Student: How does a binder grip a helical surface where leucines and aromatic rings lie among charged side chains? The target is an Rrf2 family transcriptional regulator from a Phycisphaerales bacterium, and the binder is a 90-residue minibinder.

Target: MKLSKRCEYGLKAAVSLAAHFGRGYLQSREIAESEGLPAKFLESILLALRSAGLLESKVGAGGGYRLSRTPDAIMVADIISALEGGDPDIALSKEHAQTPAYWAMRMLEERIESALDEAFGSLSIRDLLGLAEWRSRSSLQSASAG

Starting binder: SPPSSPLARALFDDDSEAFFRYIEEALPEDGPEEIEELARELRRAVREFRRGERSDDPEVRERARRGRRRADFHAGVFEDSARELRRARA

The predicted pose of the binder on its target:
């Protein structure tokens, strides 16, 4: 199972913004260059995150995007939820509602959602940033100085 | 039963600064052995938090639940990282 490119790029953008938190705004182009992301696609993602209340934006000189609150208060699940809009709607299946197959799939989906929430429901963007910073330092340390 | 560790206290108190400061101080020279030891500390915190999830106090239960989830995730990342470092040194 893989995250969509939209979610992957959104999480990369959120971590980049978390690393900059408290130092003003980052322009979309700056994030795209630092993360190697397609600029037009990233702009769509940043707008979606802003619409979800996860980012703030500012126009003009010194403008761009920033996290709307501390990285500790923004969960990985918040980013994923904001970017995976258009969730399947079971209310549209009125002719097949309440079949055994329908209920089997509902139960499986609930189990999958529960498992994902258990794994990532308390994981913040601060956690991702902290692990990324440690991992970058660890890779350098693992390359013995001798 | 072992006493609460600095990692468990940081996670229980939702103190990310203390948590990552401890990790940075515990791993000044990142070898797979040190990473594995840190992962074992986190696994001990997971067990401690499971006990706290049975507390009569709803605030203690919720803090323990969140701490357990965070400890479990970080332990897994460190275990995977140690395996990767051992493979890279082979």
């Amino acid at each position: 199972m893989k995250l969509s490119k939209r979610c992957e790029y959104g999480l990369k953008a959120a971590v980049s913004l978390a690393a900059h938190f408290g130092r003003g705004y980052l322009q979309s182009r700056e994030i795209a260059e630092s993360e190697g992301l397609p600029a037009k696609f990233l702009e769509s993602i940043l707008l979606a995150l802003r619409s979800a209340g996860l980012l703030e934006s500012k126009v003009g000189a010194g403008g761009g995007y920033r996290l709307s609150r501390t990285p500790d208060a923004i969960m990985v699940a918040d980013i994923i939820s904001a970017l995976e809009g258009g969730d399947p709607d079971i209310a549209l299946s009125k002719e097949h509602a309440q079949t055994p197959a329908y209920w089997a799939m509902r139960m499986l989906e609930e189990r999958i959602e529960s498992a994902l929430d258990e794994a990532f429901g308390s994981l913040s963007i601060r956690d991702l940033l902290g692990l990324a910073e440690w991992r970058s330092r660890s890779s350098l340390q693992s390359a013995s100085a001798g | 039963s072992p006493p609460s560790s600095p990692l468990a206290r940081a996670l229980f108190d939702d103190d990310s600064e203390a948590f990552f400061r401890y990790i940075e101080e515990a791993l000044p020279e990142d070898g797979p052995e040190e990473i594995e030891e840190l992962a074992r500390e986190l696994r001990r915190a997971v067990r401690e938090f499971r006990r706290g999830e049975r507390s009569d106090d709803p605030e203690v239960r919720e803090r323990a639940r969140r701490g357990r989830r965070r400890a479990d995730f970080h332990a897994g990342v460190f275990e995977d990282s140690a395996r990767e470092l051992r493979r890279a040194r082979a």

Tutor: It has to cover greasy groups without stranding charges away from water. Here the binder's fourth helix runs from target D117 and E118, past L131, to W134 and R135, with its second helix alongside. Every structure and outcome we discuss is computed, not measured.

Student: Tell me whether the binder mutation E17Y gains or loses predicted affinity.

Tutor: It loses predicted affinity. Binder E17, on the second helix, only grazes target R126, and the tyrosine design has no reliable placement. An acid may suit that arginine better, but so faint a contact explains little.

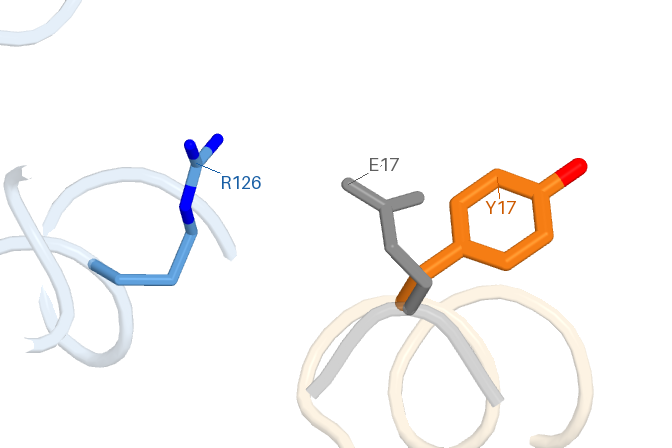
Binder mutation E17Y near target R126, with the old side chain gray, the new one orange and target residues blue. These views use one predicted model apiece and draw its polar contacts as dashes; the discussion ignores those that don't recur across predictions.

Student: Does F73K render the binder less effective?

Tutor: Yes, far less, by prediction. Binder F73, on the fourth helix, rests against target F120, L123 and L131. With lysine, no convincing complex forms, probably because a charge replaces a ring in a hydrophobic patch.

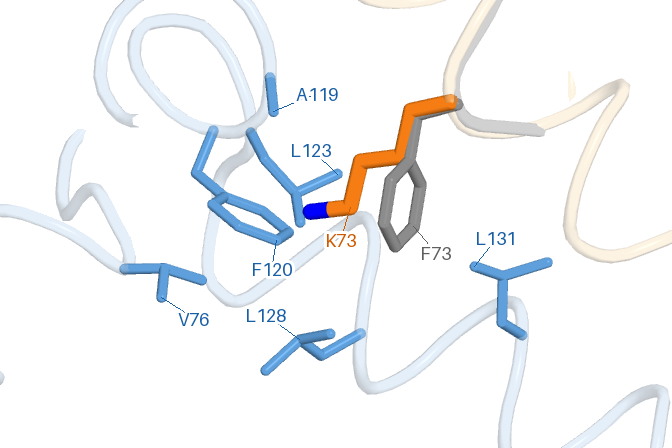
F73K, overlaid on the earlier pose, among target F120, L123, L128 and L131.

Student: True or false: F20Y with L85V would cost some binding.

Tutor: True, much predicted binding is lost. Binder F20 lies against target R126, D127 and G130, while binder L85 makes no lasting contact. The new design's placement is uncertain. The hydroxyl might crowd the interface, or valine might weaken the helix; the two aren't separated.

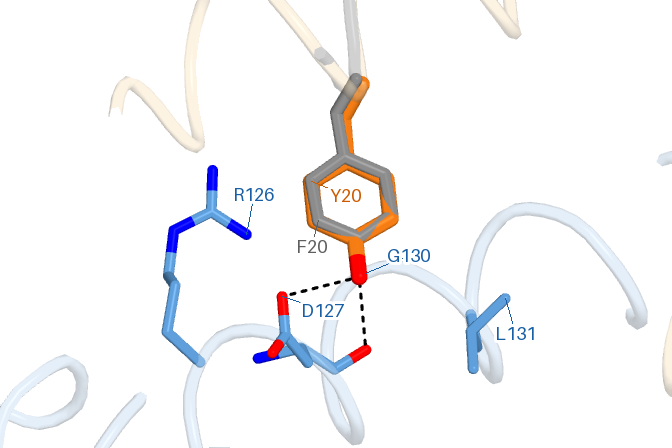
F20Y beside target R126, D127, G130 and L131.

Student: Assume R69K and E84R are introduced. Is binding predicted to drop?

Tutor: Yes, steeply. Binder R69 forms salt bridges with target D117 and E118, and binder E84 with target R135. The mutant has no dependable pose. Lysine shortens one reach and E84R turns an attraction into a likely repulsion, so either could contribute.

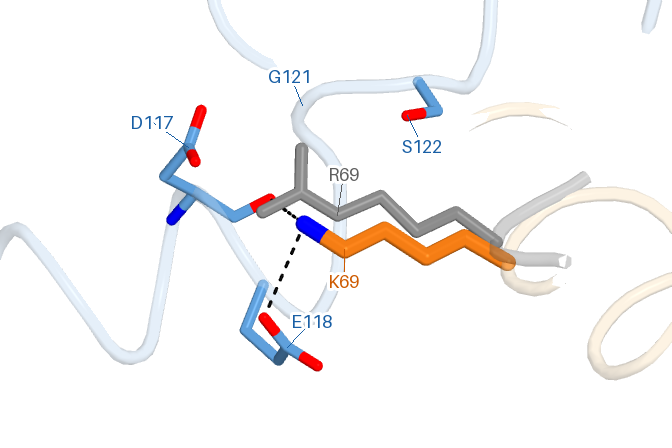
R69K beside target D117, E118, G121 and S122.

Student: Does the design with R66L and R70L gain or lose affinity?

Tutor: It loses a great deal of predicted affinity. Both binder arginines touch target S122, and R70 also pairs with target D127. The leucine design doesn't dock convincingly, perhaps because greasy side chains offer these polar groups no partner.

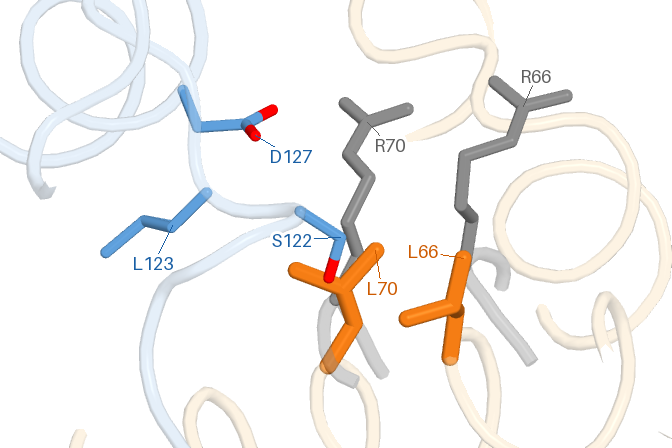
R66L and R70L near target S122, L123 and D127.

Student: Do Y22E and S81E make the binder less effective?

Tutor: No, it's predicted to be more effective, and this design replaces the start as the current lead. Binder S81 hydrogen-bonds to target R135; E81 makes a salt bridge there and still touches target W134. Binder E84 gives up its own bridge to that arginine, and binder I23 comes against the tryptophan as L27 leaves it. Position 22 has no steady contact either way, so E81 is the likelier cause, though it isn't isolated.

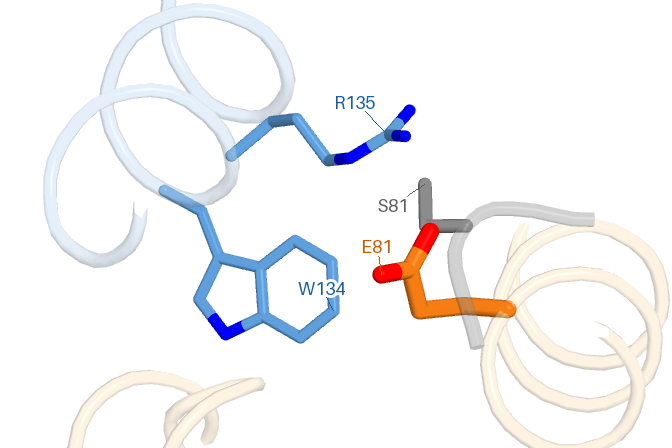
S81E beside target W134 and R135.

Student: True or false: adding R69Q would cost some binding.

Tutor: False; predicted binding improves, and Q69 joins the current lead. The arginine's salt bridges to target D117 and E118 go, but glutamine hydrogen-bonds to the backbone of target E118 and S122 and to the S122 side chain. That close polar fit seems to outweigh the charge pairing.

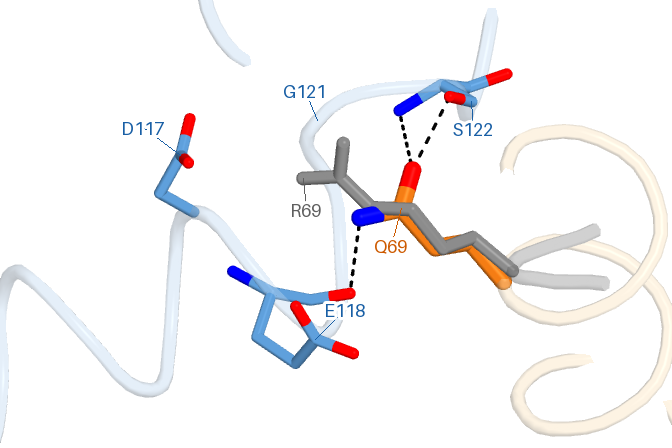
R69Q beside target D117, E118, G121 and S122.

Student: Suppose S16K and V77A are introduced. Is binding predicted to drop?

Tutor: Yes, it is. Binder S16 hydrogen-bonds to target D72, whereas lysine merely leans on target D72 and R126. Alanine at 77 still touches target L131, as valine does, but binder F20 and H74 lose hold of that leucine. The missing bond or looser packing could be responsible.

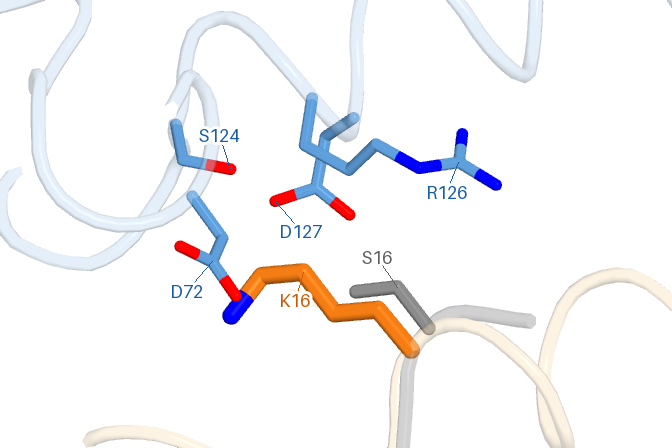
S16K near target D72, S124, R126 and D127.

Student: Tell me whether R70G gains or loses affinity.

Tutor: Predicted affinity falls sharply. Binder R70 touches target S122 and pairs with target D127, and with glycine no clear binding mode emerges. The salt bridge probably matters, although glycine can also destabilize a helix.

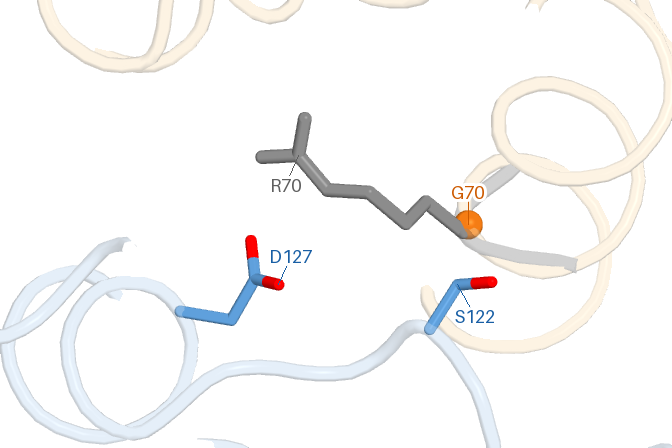
R70G, overlaid on the earlier pose, near target S122 and D127.

Student: Do R68E and F78W render the binder less effective?

Tutor: No, about equally effective in the prediction, so the current lead stays. Binder position 68 loses its salt bridge to target E118. Binder F78 touches target L131 and W134, while the larger tryptophan touches only W134. Both changes may be tolerated, or they may offset each other.

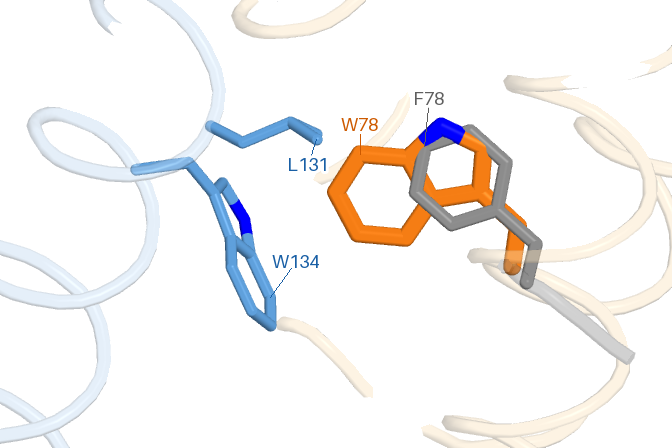
F78W beside target L131 and W134.

Student: True or false: R66V with R68E would cost some binding.

Tutor: True, and the predicted loss is large. Valine keeps the arginine's contact with target S122, and the bridge to target E118 disappears again. Since R68E is tolerated alongside F78W, suspicion falls on R66V or the combination, but the contacts don't explain so large a drop.

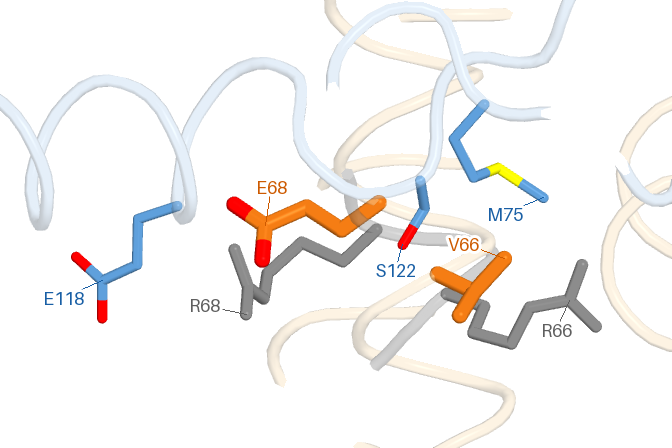
R66V and R68E near target M75, E118 and S122.

Student: Assume A10L and H74F are introduced. Is binding predicted to drop?

Tutor: No, it's predicted to rise, and both enter the current lead. Binder F74 gives up histidine's hydrogen bond to target D127 but still lies against target D127 and L131, where a greasier ring plausibly suits the leucine. Binder E17 also gains a salt bridge to target R126. Position 10 stays off the interface, though leucine there could help the fold.

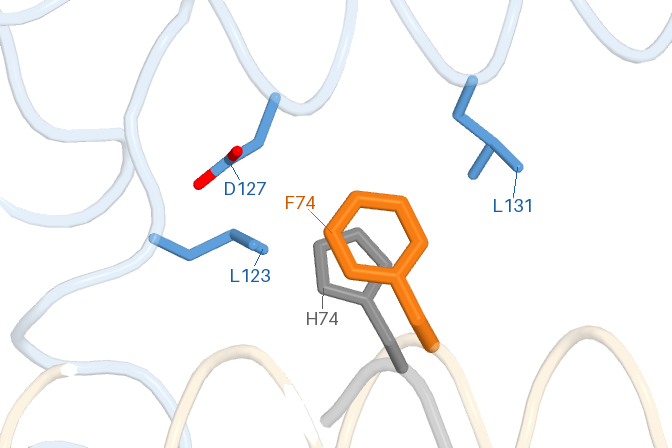
H74F beside target L123, D127 and L131.

Student: Does F74K gain or lose affinity?

Tutor: It loses heavily in the prediction. The ring covering target D127 and L131 is gone, and the binder finds no settled position. Lysine could in principle pair with the aspartate, so hydrophobic cover seems to matter more here.

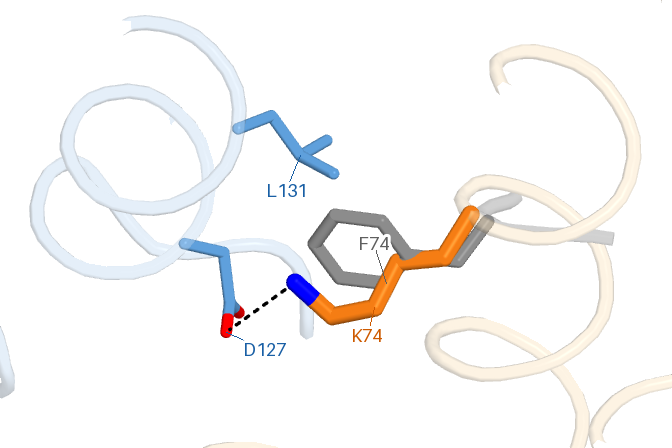
F74K beside target D127 and L131.

Student: Do R65Y and R70F make the binder less effective?

Tutor: Yes, it's predicted to be much less effective. Binder R65 only brushes target S122, whereas binder R70 holds the salt bridge to target D127. This design has no trustworthy pose. R70F is the likelier culprit, given the other replacements at 70.

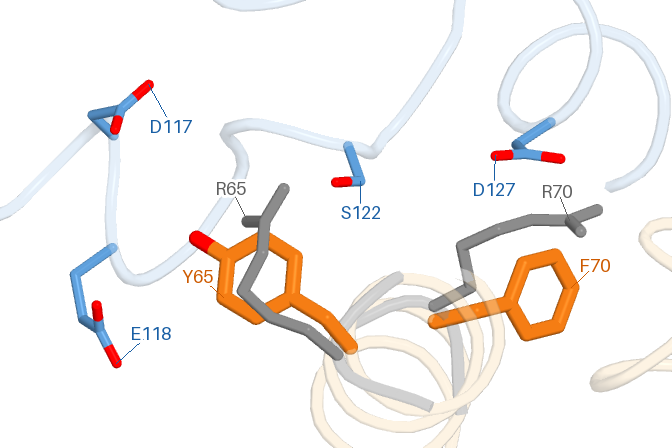
R65Y and R70F near target D117, E118, S122 and D127.

Student: True or false: Q69R with F74Y would cost some binding.

Tutor: True, predicted binding drops a long way. Binder R69 regains its bridges to target D117 and E118, and binder Y74 adds a hydrogen bond to target D127, yet binder E17 and F20 lose their contacts with target R126. Undoing R69Q probably contributes; tyrosine's share is unknown.

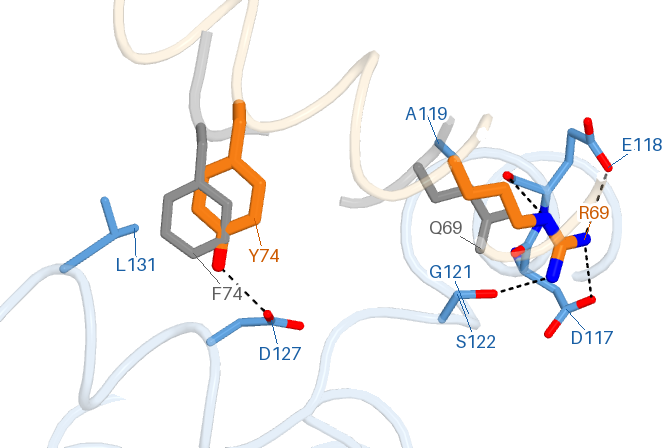
Q69R and F74Y with target D117, E118, S122, D127 and L131.

Student: Suppose L27K and R65Y are introduced. Is binding predicted to drop?

Tutor: No, it's predicted to stay about level, and neither is kept. In a binder loop, L27 skims target W134, while lysine reaches target Q141 instead. Binder Y65, like the arginine, hardly meets the target. Both positions look peripheral, which further implicates R70F in the earlier pair.

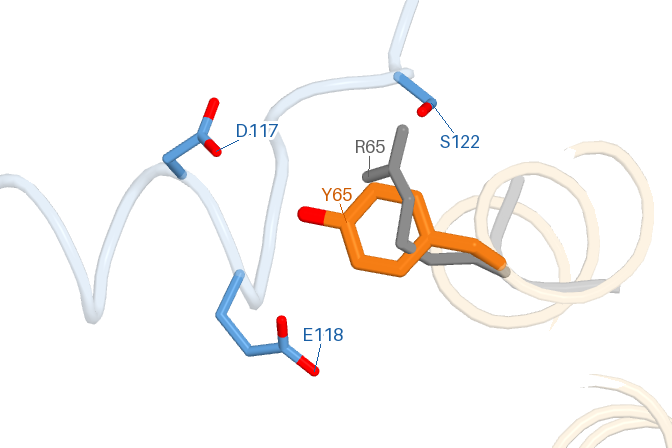
R65Y near target D117, E118 and S122.

Student: Tell me whether L27F gains or loses affinity.

Tutor: It loses predicted affinity. Leucine's faint touch on target W134 gives way to no steady contact. Binder I23 also leaves that tryptophan, and binder S16 switches its hydrogen bond from target D72 to D127, so the bulkier ring may shift the second helix.

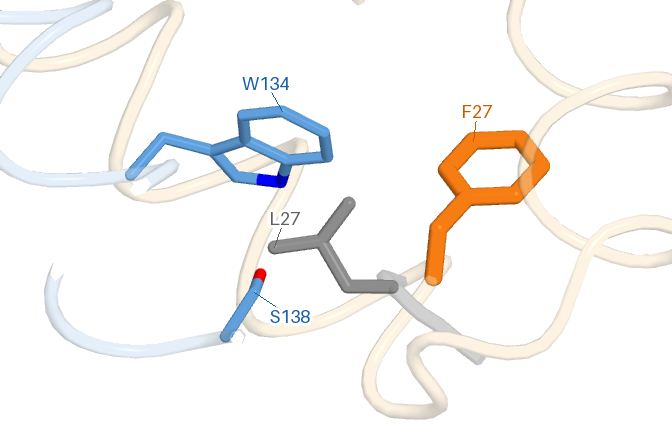
L27F near target W134 and S138.

Student: Which design is best overall?

Tutor: The one carrying A10L, Y22E, R69Q, H74F and S81E. It is predicted to bind far better than the start, with a confidently modelled interface.

Its sequence: SPPSSPLARLLFDDDSEAFFREIEEALPEDGPEEIEELARELRRAVREFRRGERSDDPEVRERARRGRQRADFFAGVFEDEARELRRARA

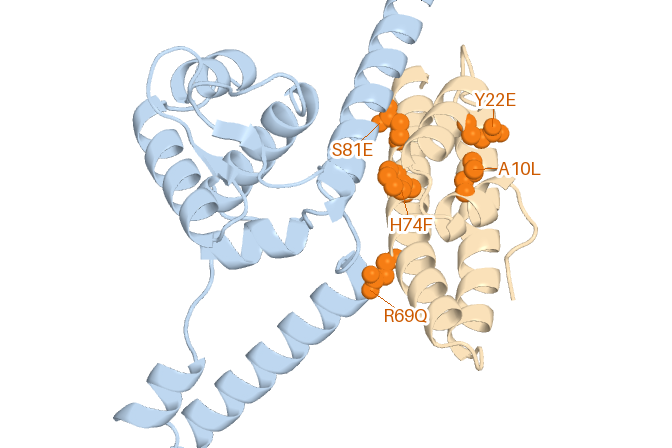
The whole final complex, with the target pale blue, the binder pale orange and side chains that differ from the start as orange spheres.

Student: So what does this target want from a binder?

Tutor: The predictions favor a hydrophobic center, with binder F73 and F74 over the patch around target L131, supported by binder V77. Binder I23, I35 and F78 cover target W134, and binder F20 lies across target R126, D127 and G130.

Around that center they favor specific polar partners: arginine at binder 70 for target D127, neutral glutamine at 69 for target S122 and the nearby backbone, and probably glutamates at 81 and 17 for target R135 and R126. Binder S16 and R66 seem worth keeping, though that evidence comes from paired mutations.

They disfavor lysine at binder 73 or 74, removing R70, tyrosine at 17 and phenylalanine at 27. An acid on the target doesn't always call for a base on the binder: arginine appears to suit position 70, while glutamine fares better right next door.